Shaping a nanobody against an HNH endonuclease motif protein

The starting design is a nanobody of 120 residues, set against a helical stretch and a neighboring loop of an HNH endonuclease signature motif containing protein from Paenibacillaceae. All structures and binding effects here are computed predictions, not bench measurements.

Target: MVKRDRNKYYDENRRNKKAAAFYHSKEWISIRLTAMIRDNYLCQNCLDVKRFVNADVVDHTLPISLRWDLRLTLNNLRSLCHACHNAKTAEDKRRYE

Starting design: QVQLQESGGGLVQPGGSLRLSCAASGSTFNILTMGWYRQDPGKGRELVALIFDSGITNYAGSVKGRFTISRDNAKNTVYLEMSSLKPEDTAVYYCNAVKLIGPTSAEAFWGQGTQVTVSS

Structure prediction before any mutation:
């Protein structure tokens, strides 16, 4: 393992631990329910194409790794089904990494 | 088991001000996340403002700078101070409380609503 790969691994691990702590916070649990209620518990991407699919997660439109300051901002939250969330996660990797 | 009672709605002219109040009972108020929603006739419900137990706030873009959410934990009460009111603010306003019921789960509670009408 080269030194650069090891330093990148440690930096990603620290970011992952910070994100995990946030997703267990009382603030996140509260605002997640608030966002789900706002979104009528429906996947908003499916709704945009007139499909009624239940949401599974609340997603940050701008990822918290990019905009930590928007982690508790309702306008940066969007309820998605697993399929749309997975697609959005893959798109975020292409856009921001 | 959280019970919420709104008051302070009414008829007001454009540019006017109102203060909504919501009294909470049936749970420890200090740990609740409190909020205000509104619903126009024939439309979906819109989040207006949110205040965490920590005091951190969120506002809908349409009301930011005109509305202020606040809480008084001694009185178990959340407020919405509305200024520069517009006809578009006409709605039934609902108080909301979110209570954590487990390490990863929460429950929402609602008041019965108070009418705000902004008209000449």
């Amino acid at each position: 393992m080269v030194k650069r790969d090891r330093n990148k691994y440690y930096d990603e691990n620290r970011r992952n631990k910070k994100a995990a702590a946030f997703y267990h916070s009382k603030e996140w649990i509260s605002i997640r329910l608030t966002a789900m209620i706002r979104d009528n518990y429906l996947c908003q991407n499916c709704l945009d194409v007139k499909r009624f699919v239940n949401a599974d997660v609340v997603d940050h439109t701008l990822p918290i790794s990019l905009r930590w300051d928007l982690r508790l901002t309702l306008n940066n939250l969007r309820s998605l089904c697993h399929a749309c969330h997975n697609a959005k996660t893959a798109e975020d990797k292409r856009r921001y990494e | 088991q959280v019970q919420l009672q709104e008051s302070g709605g009414g008829l007001v002219q454009p540019g006017g001000s109102l203060r909504l109040s919501c009294a909470a009972s049936g749970s420890t108020f200090n740990i609740l996340t409190m909020g205000w929603y509104r619903q126009d006739p024939g439309k979906g419900r819109e989040l207006v403002a949110l205040i965490f137990d920590s005091g951190i706030t969120n506002y809908a873009g349409s009301v930011k700078g005109r509305f202020t959410i606040s809480r008084d934990n001694a009185k178990n009460t959340v407020y919405l101070e509305m200024s520069s009111l517009k006809p578009e603010d006409t709605a039934v306003y609902y108080c909301n409380a979110v209570k954590l019921i487990g390490p990863t789960s929460a429950e929402a509670f609602w008041g019965q609503g108070t009418q705000v009408t902004v008209s000449s």

Numbering runs sequentially along each chain, not by an antibody scheme. The binder's CDR1 offers Thr33, hydrogen bonded to target Ser30. In CDR2, Leu50 and Phe52 cover target Ile31, Asp53 forms a salt bridge with target Lys26, and Asn58 hydrogen bonds to the target's loop. CDR3 lies along target Ile29 and Leu33, while framework Tyr37 and Trp110 meet target Ile37. Each round is compared with the parent sequence, the best design so far, which changes only when a variant improves on it.

Problem 1. What does F52Y do in CDR2?

Solution. The calculation strongly disfavors it. Binder Phe52 nestles among target Glu27, Ser30, Ile31 and Leu72, whereas the tyrosine variant has no reliable placement. The added hydroxyl may lack room or a polar partner.

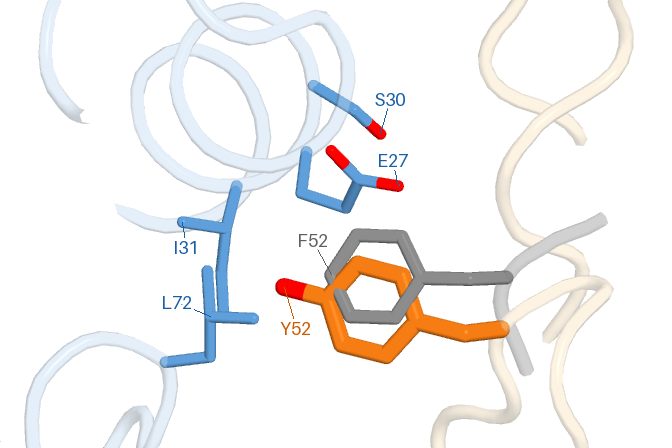
F52Y beside target Glu27, Ser30, Ile31 and Leu72, with the old side chain gray, the new one orange and the target's residues blue. Here and below, any dashes link polar atoms that lie close in one sampled model; only those that persist from model to model count as bonds in the text.

Problem 2. How does A108P fare in CDR3?

Solution. It is more likely to bind, by the model, and joins the parent sequence. Alanine only grazes target Leu33 and Ile37; proline rests against both, plausibly filling a hydrophobic gap while stiffening CDR3. Binder Leu32 gains contact with target Lys26 and Ser30, although binder Thr33, Leu47 and Ala106 lose some packing.

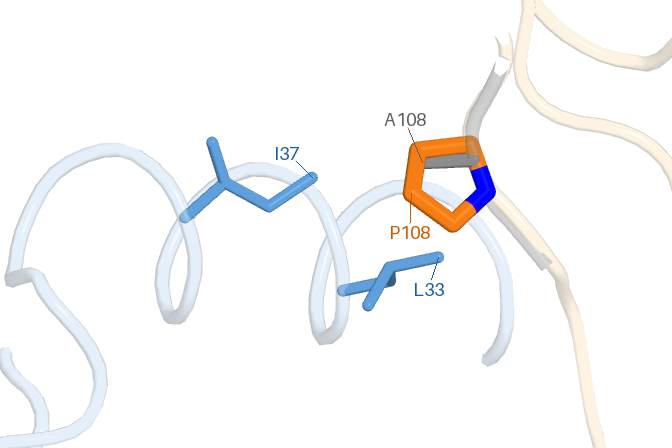
A108P with target Leu33 and Ile37.

Problem 3. What follows from L32F in CDR1?

Solution. Binding becomes far less likely, by the model. The ring keeps leucine's contacts with target Lys26 and Ser30 and adds Glu27, but binder Asp53 loses its salt bridge to Lys26. Crowding is possible, though the contacts do not settle the cause.

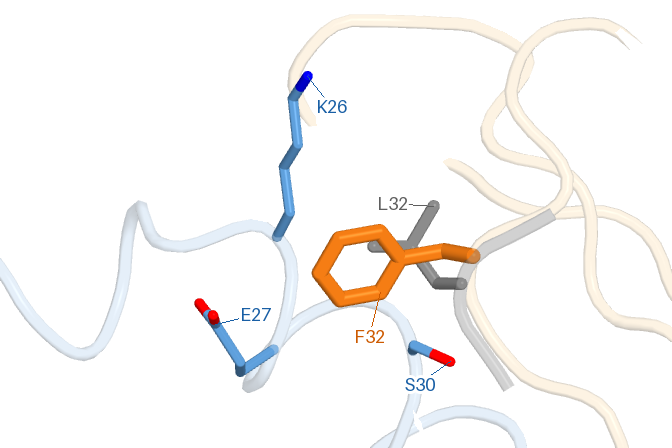
L32F with target Lys26, Glu27 and Ser30.

Problem 4. What if L50N, F52W and N58I arrive together?

Solution. The set is strongly disfavored by the calculation, and no dependable pose emerges. It makes CDR2 polar where Leu50 meets target Ile31 and Leu74, enlarges the ring at 52, and removes the amide that bonds to the backbone of target Leu72 and Leu74. Any of these could be responsible.

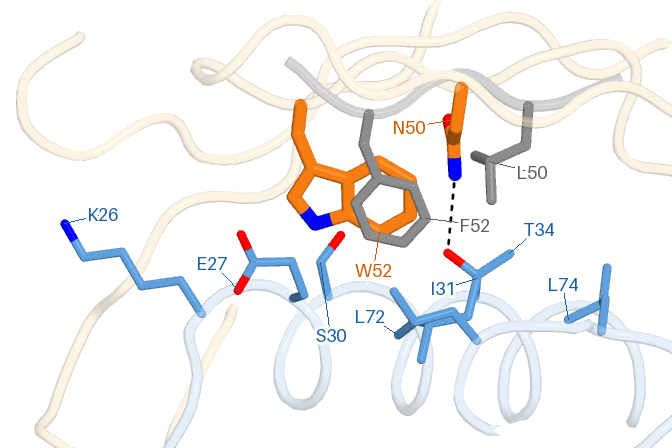
F52W and L50N near target Glu27, Ile31, Leu72 and Leu74.

Problem 5. How do T33G, N58W and S105N fare?

Solution. By the model, this variant is much less likely to bind, and its placement is uncertain. Glycine cannot keep threonine's bond to target Ser30, tryptophan puts bulk against the target's loop, and Ser105 only brushes target Ile29 to begin with. Their effects cannot be separated.

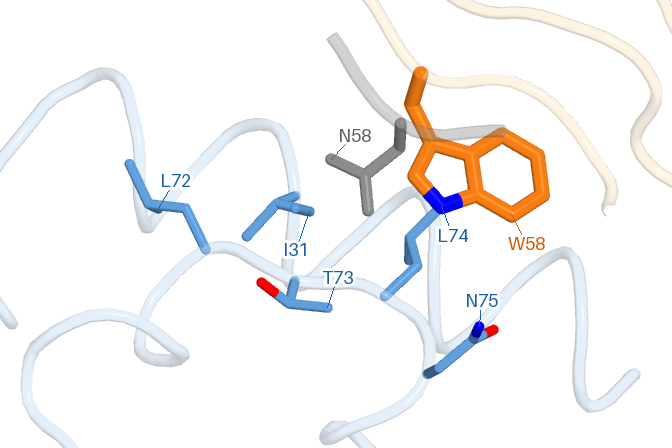
N58W with target Ile31 and Leu72 through Asn75.

Problem 6. What comes of L50Y, V98I and P103S?

Solution. The calculation disfavors them. Tyr50 and Ile98 keep their predecessors' contacts and both reach target Thr34, while position 103 still skims target Ile29. More contact is not necessarily a better fit, and the contacts leave this loss unexplained.

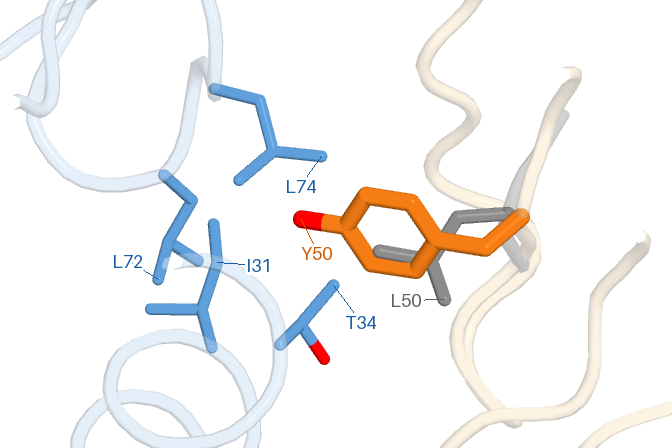
L50Y with target Ile31, Thr34, Leu72 and Leu74.

Problem 7. What does N58F do alone?

Solution. It is far less likely to bind, by the model. Phenylalanine still leans on target Leu74 but cannot make asparagine's hydrogen bonds to the backbone of Leu72 and Leu74. That suggests the amide supplies something hydrophobic contact cannot.

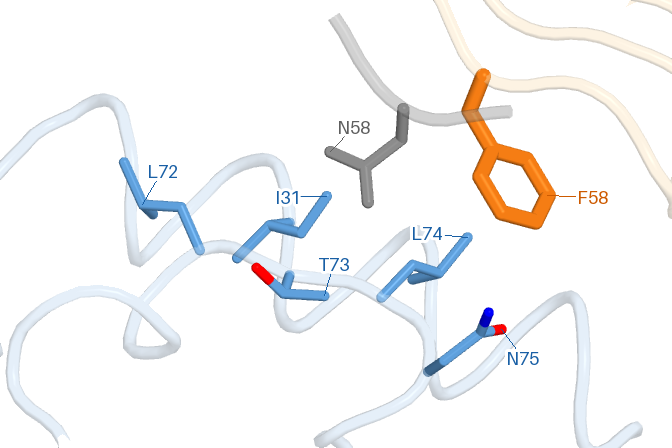
N58F with target Ile31 and Leu72 through Asn75.

Problem 8. And N30G in CDR1?

Solution. The calculation is essentially indifferent, so the parent sequence stays. Neither asparagine nor glycine at binder position 30 touches the target steadily, so there is probably little to lose.

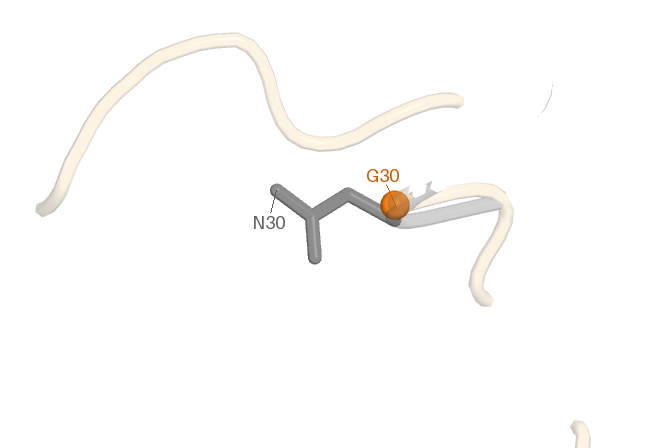
N30G, with no target residue close enough to be drawn.

Problem 9. What happens with P108V?

Solution. The replacement is heavily disfavored by the calculation. Proline sits against target Leu33 and Ile37, but with valine the binder finds no convincing position. Since alanine is tolerated here, valine's branched shape may be the trouble.

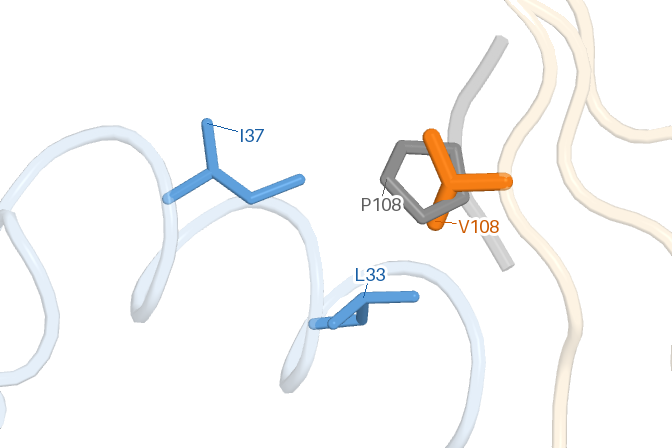
P108V with target Leu33 and Ile37.

Problem 10. How does A106H fare in CDR3?

Solution. By the model, binding is much less likely. Alanine lightly touches target Ile29 and Leu33, and the histidine variant cannot be placed with confidence. A larger, polar ring may not fit beside these hydrophobic residues.

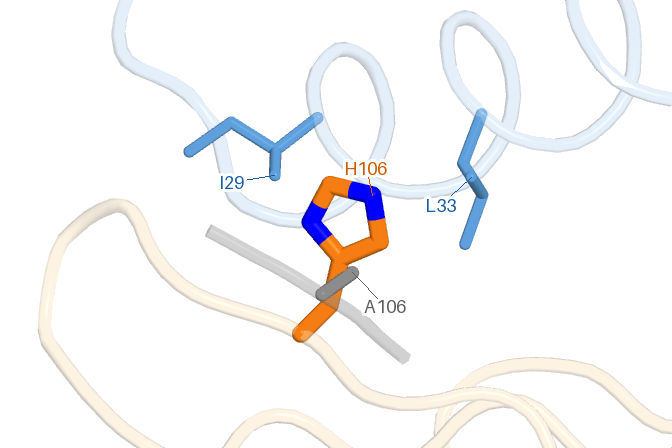
A106H with target Ile29 and Leu33.

Problem 11. What about T33Y, N58W and L100F?

Solution. The calculation strongly disfavors the trio and leaves its pose unresolved. Aromatic rings displace the binder's partners for target Ser30, for the loop backbone, and for Lys26 and Ile29. Losing Asn58 might suffice, but nothing is isolated.

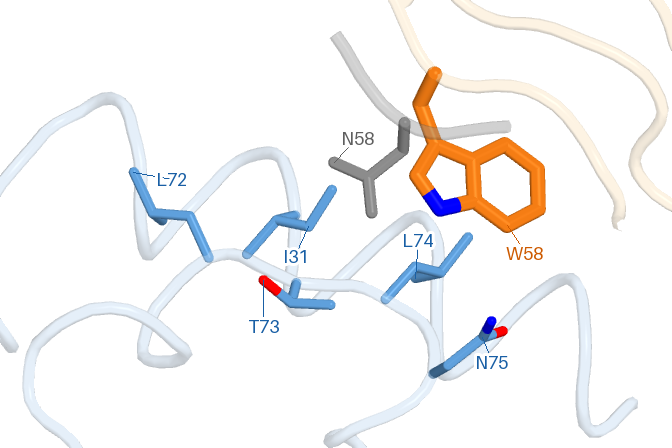
N58W with target Ile31, Leu72, Thr73, Leu74 and Asn75.

Problem 12. Where do L50F, N58L and P108Y lead?

Solution. To a design far less likely to bind, by the model, with no trustworthy pose. Leucine is close to asparagine in size but lacks its bonding groups, and the new rings may crowd target Ile31, Leu33 or Ile37. The blame cannot be assigned.

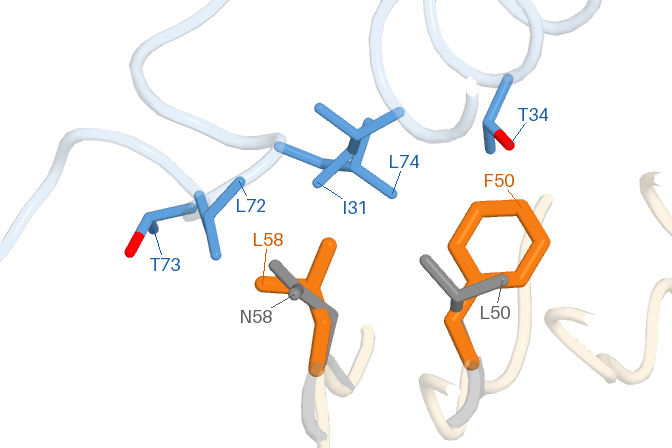
N58L and L50F, laid onto the earlier design's pose, near target Ile31, Thr34, Leu72 and Leu74.

Problem 13. How do T33A, L100I and P108F combine?

Solution. They are sharply disfavored by the calculation, and the binder's position is unclear. The hydroxyl facing target Ser30 disappears, the side chain beside Lys26 and Ile29 changes its branching, and a large ring confronts Leu33 and Ile37. Any or all may matter.

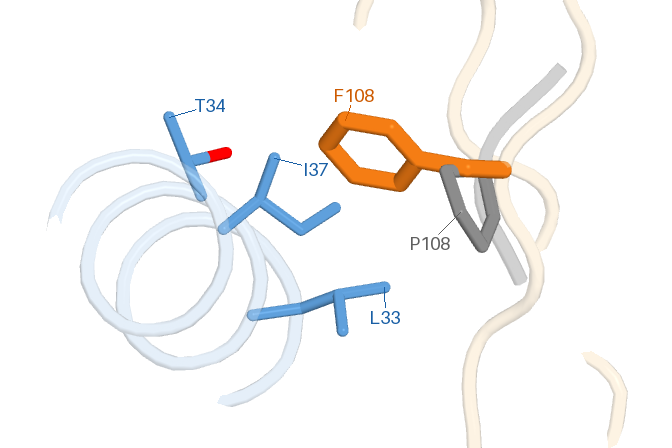
P108F with target Leu33, Thr34 and Ile37.

Problem 14. What does S105R do in CDR3?

Solution. It makes binding much less likely, by the model. Serine grazes target Ile29; arginine instead brushes Leu33 and Tyr41, and binder Asn58 loses its packing against target Leu74. The long, charged side chain may shift the binder without gaining a firm partner.

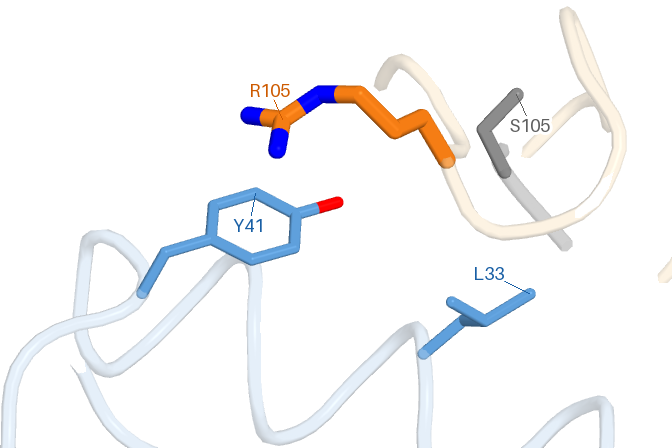
S105R with target Leu33 and Tyr41, the old binder laid onto the new pose.

Problem 15. What results from L32R, L50V and F52H?

Solution. The calculation strongly disfavors them, yielding no credible arrangement. Arginine brings positive charge near target Lys26, while valine and histidine offer less hydrophobic cover for target Ile31. Each is a plausible cause.

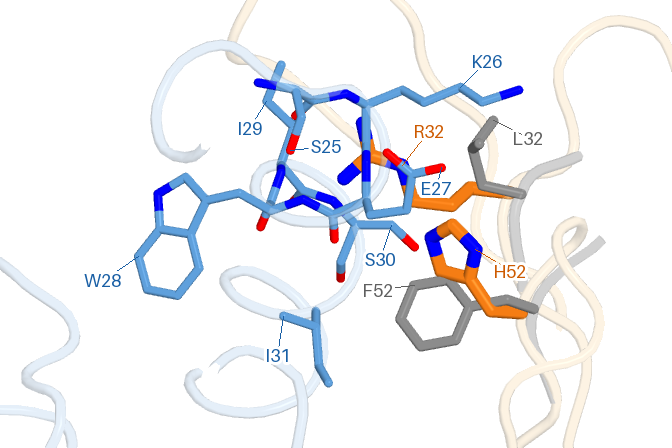
F52H and L32R, laid onto the earlier design's pose, near target Lys26, Glu27, Ser30 and Ile31.

Problem 16. How do T33I, I101R and G102S fare?

Solution. The variant is far more likely to bind, by the model, and all three enter the parent sequence. Ile33 trades threonine's hydrogen bond for nonpolar contact with target Ser30 and Ile31. Positions 101 and 102 have no steady target contact before or after, yet could reshape CDR3, so isoleucine cannot take sole credit. Binder Asp53 loses its salt bridge to target Lys26, which suggests that pairing is dispensable.

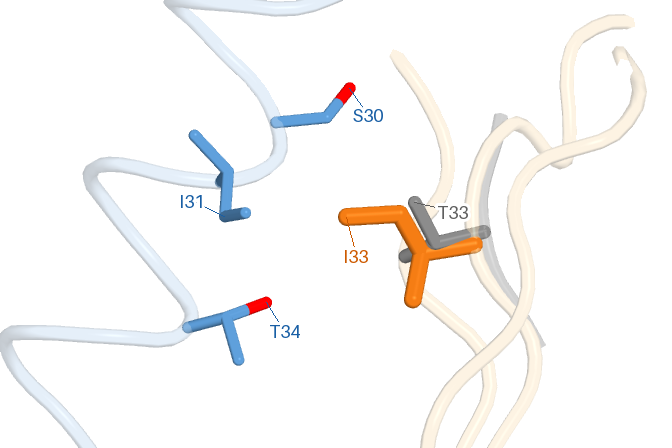
T33I with target Ser30, Ile31 and Thr34.

Problem 17. What does N58H do?

Solution. It is disfavored by the calculation. Histidine retains contact with target Leu74 but loses Thr73 and the backbone hydrogen bonds, and binder Phe52 parts from target Leu72. Polarity alone seems insufficient without asparagine's geometry.

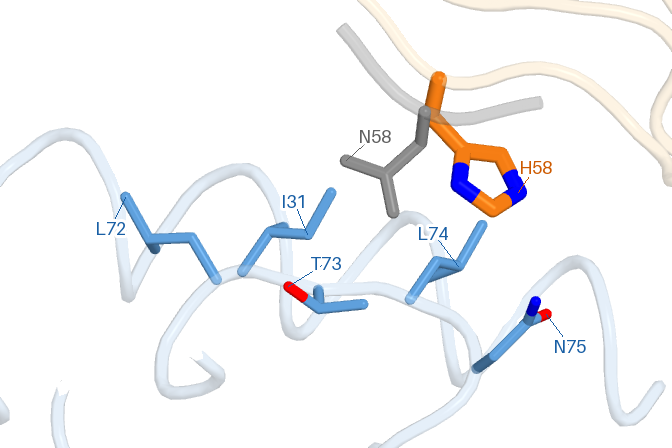
N58H with target Ile31 and Leu72 through Asn75.

Problem 18. What follows from T104L in CDR3?

Solution. Binding is about as likely as before, by the model, and threonine stays. A backbone hydrogen bond between binder Thr104 and target Arg32 gives way to leucine's glancing contact with target His24 and Ile29. Apparently that bond contributes little, or the changes offset each other.

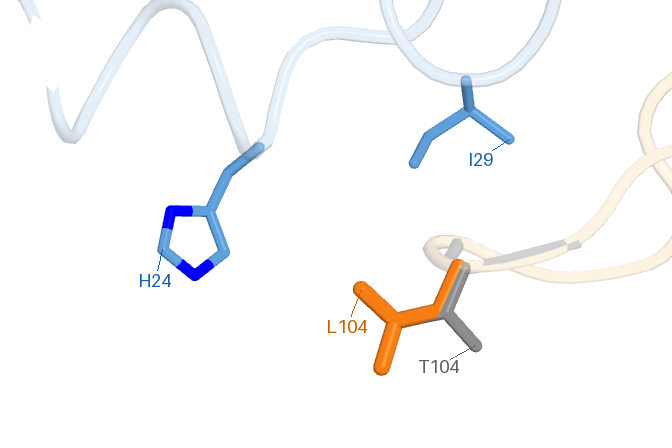
T104L with target His24 and Ile29.

Problem 19. What comes of N58V, P103E and E107Y?

Solution. The calculation heavily disfavors the combination and cannot place it reliably. Valine removes the amide facing the target's loop, while Pro103 and Glu107 only skim the helical stretch, at target His24 and Ile29 and at Leu33 respectively. Position 58 is the natural suspect, though not isolated here.

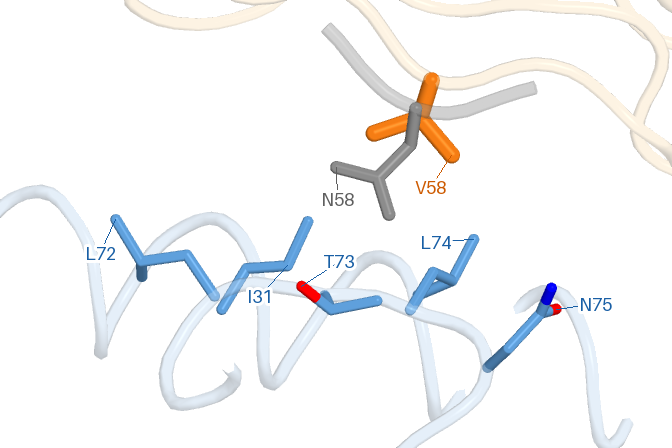
N58V with target Ile31 and Leu72 through Asn75.

The best design carries A108P from round 2 and T33I, I101R and G102S from round 16. It is far more likely to bind than the start, by the model, and its interface is predicted with confidence.

Final design: QVQLQESGGGLVQPGGSLRLSCAASGSTFNILIMGWYRQDPGKGRELVALIFDSGITNYAGSVKGRFTISRDNAKNTVYLEMSSLKPEDTAVYYCNAVKLRSPTSAEPFWGQGTQVTVSS

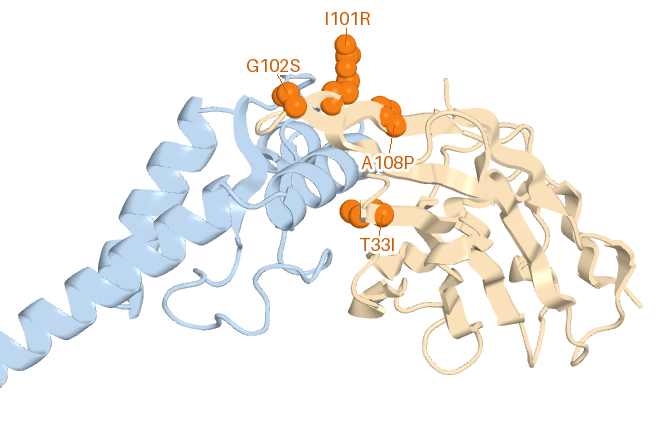
The final complex, target pale blue and binder pale orange, with side chains that differ from the start as orange spheres.

For this target, the predictions favor closely fitted hydrophobic side chains along the helical stretch. Binder Leu32 and Leu100 flank target Lys26, while Phe52 and Ile33 cover target Ile31, with Ile33 supported only as part of a group. Small Ala106 and compact Pro108 suit target Leu33, and Pro108 joins Tyr37 and Trp110 around target Ile37. At the target's loop, the predictions favor Leu47 and Leu50 against Leu74, with asparagine at 58 to hydrogen bond to the backbone; every variant lacking that asparagine loses ground.

They argue against tyrosine at binder position 52, phenylalanine at 32, arginine at 105, histidine at 106 and valine at 108. Positions 30 and 104 tolerate the replacements tried. Throughout, the calculation appears to reward fit and well-placed hydrogen bonds more than added bulk.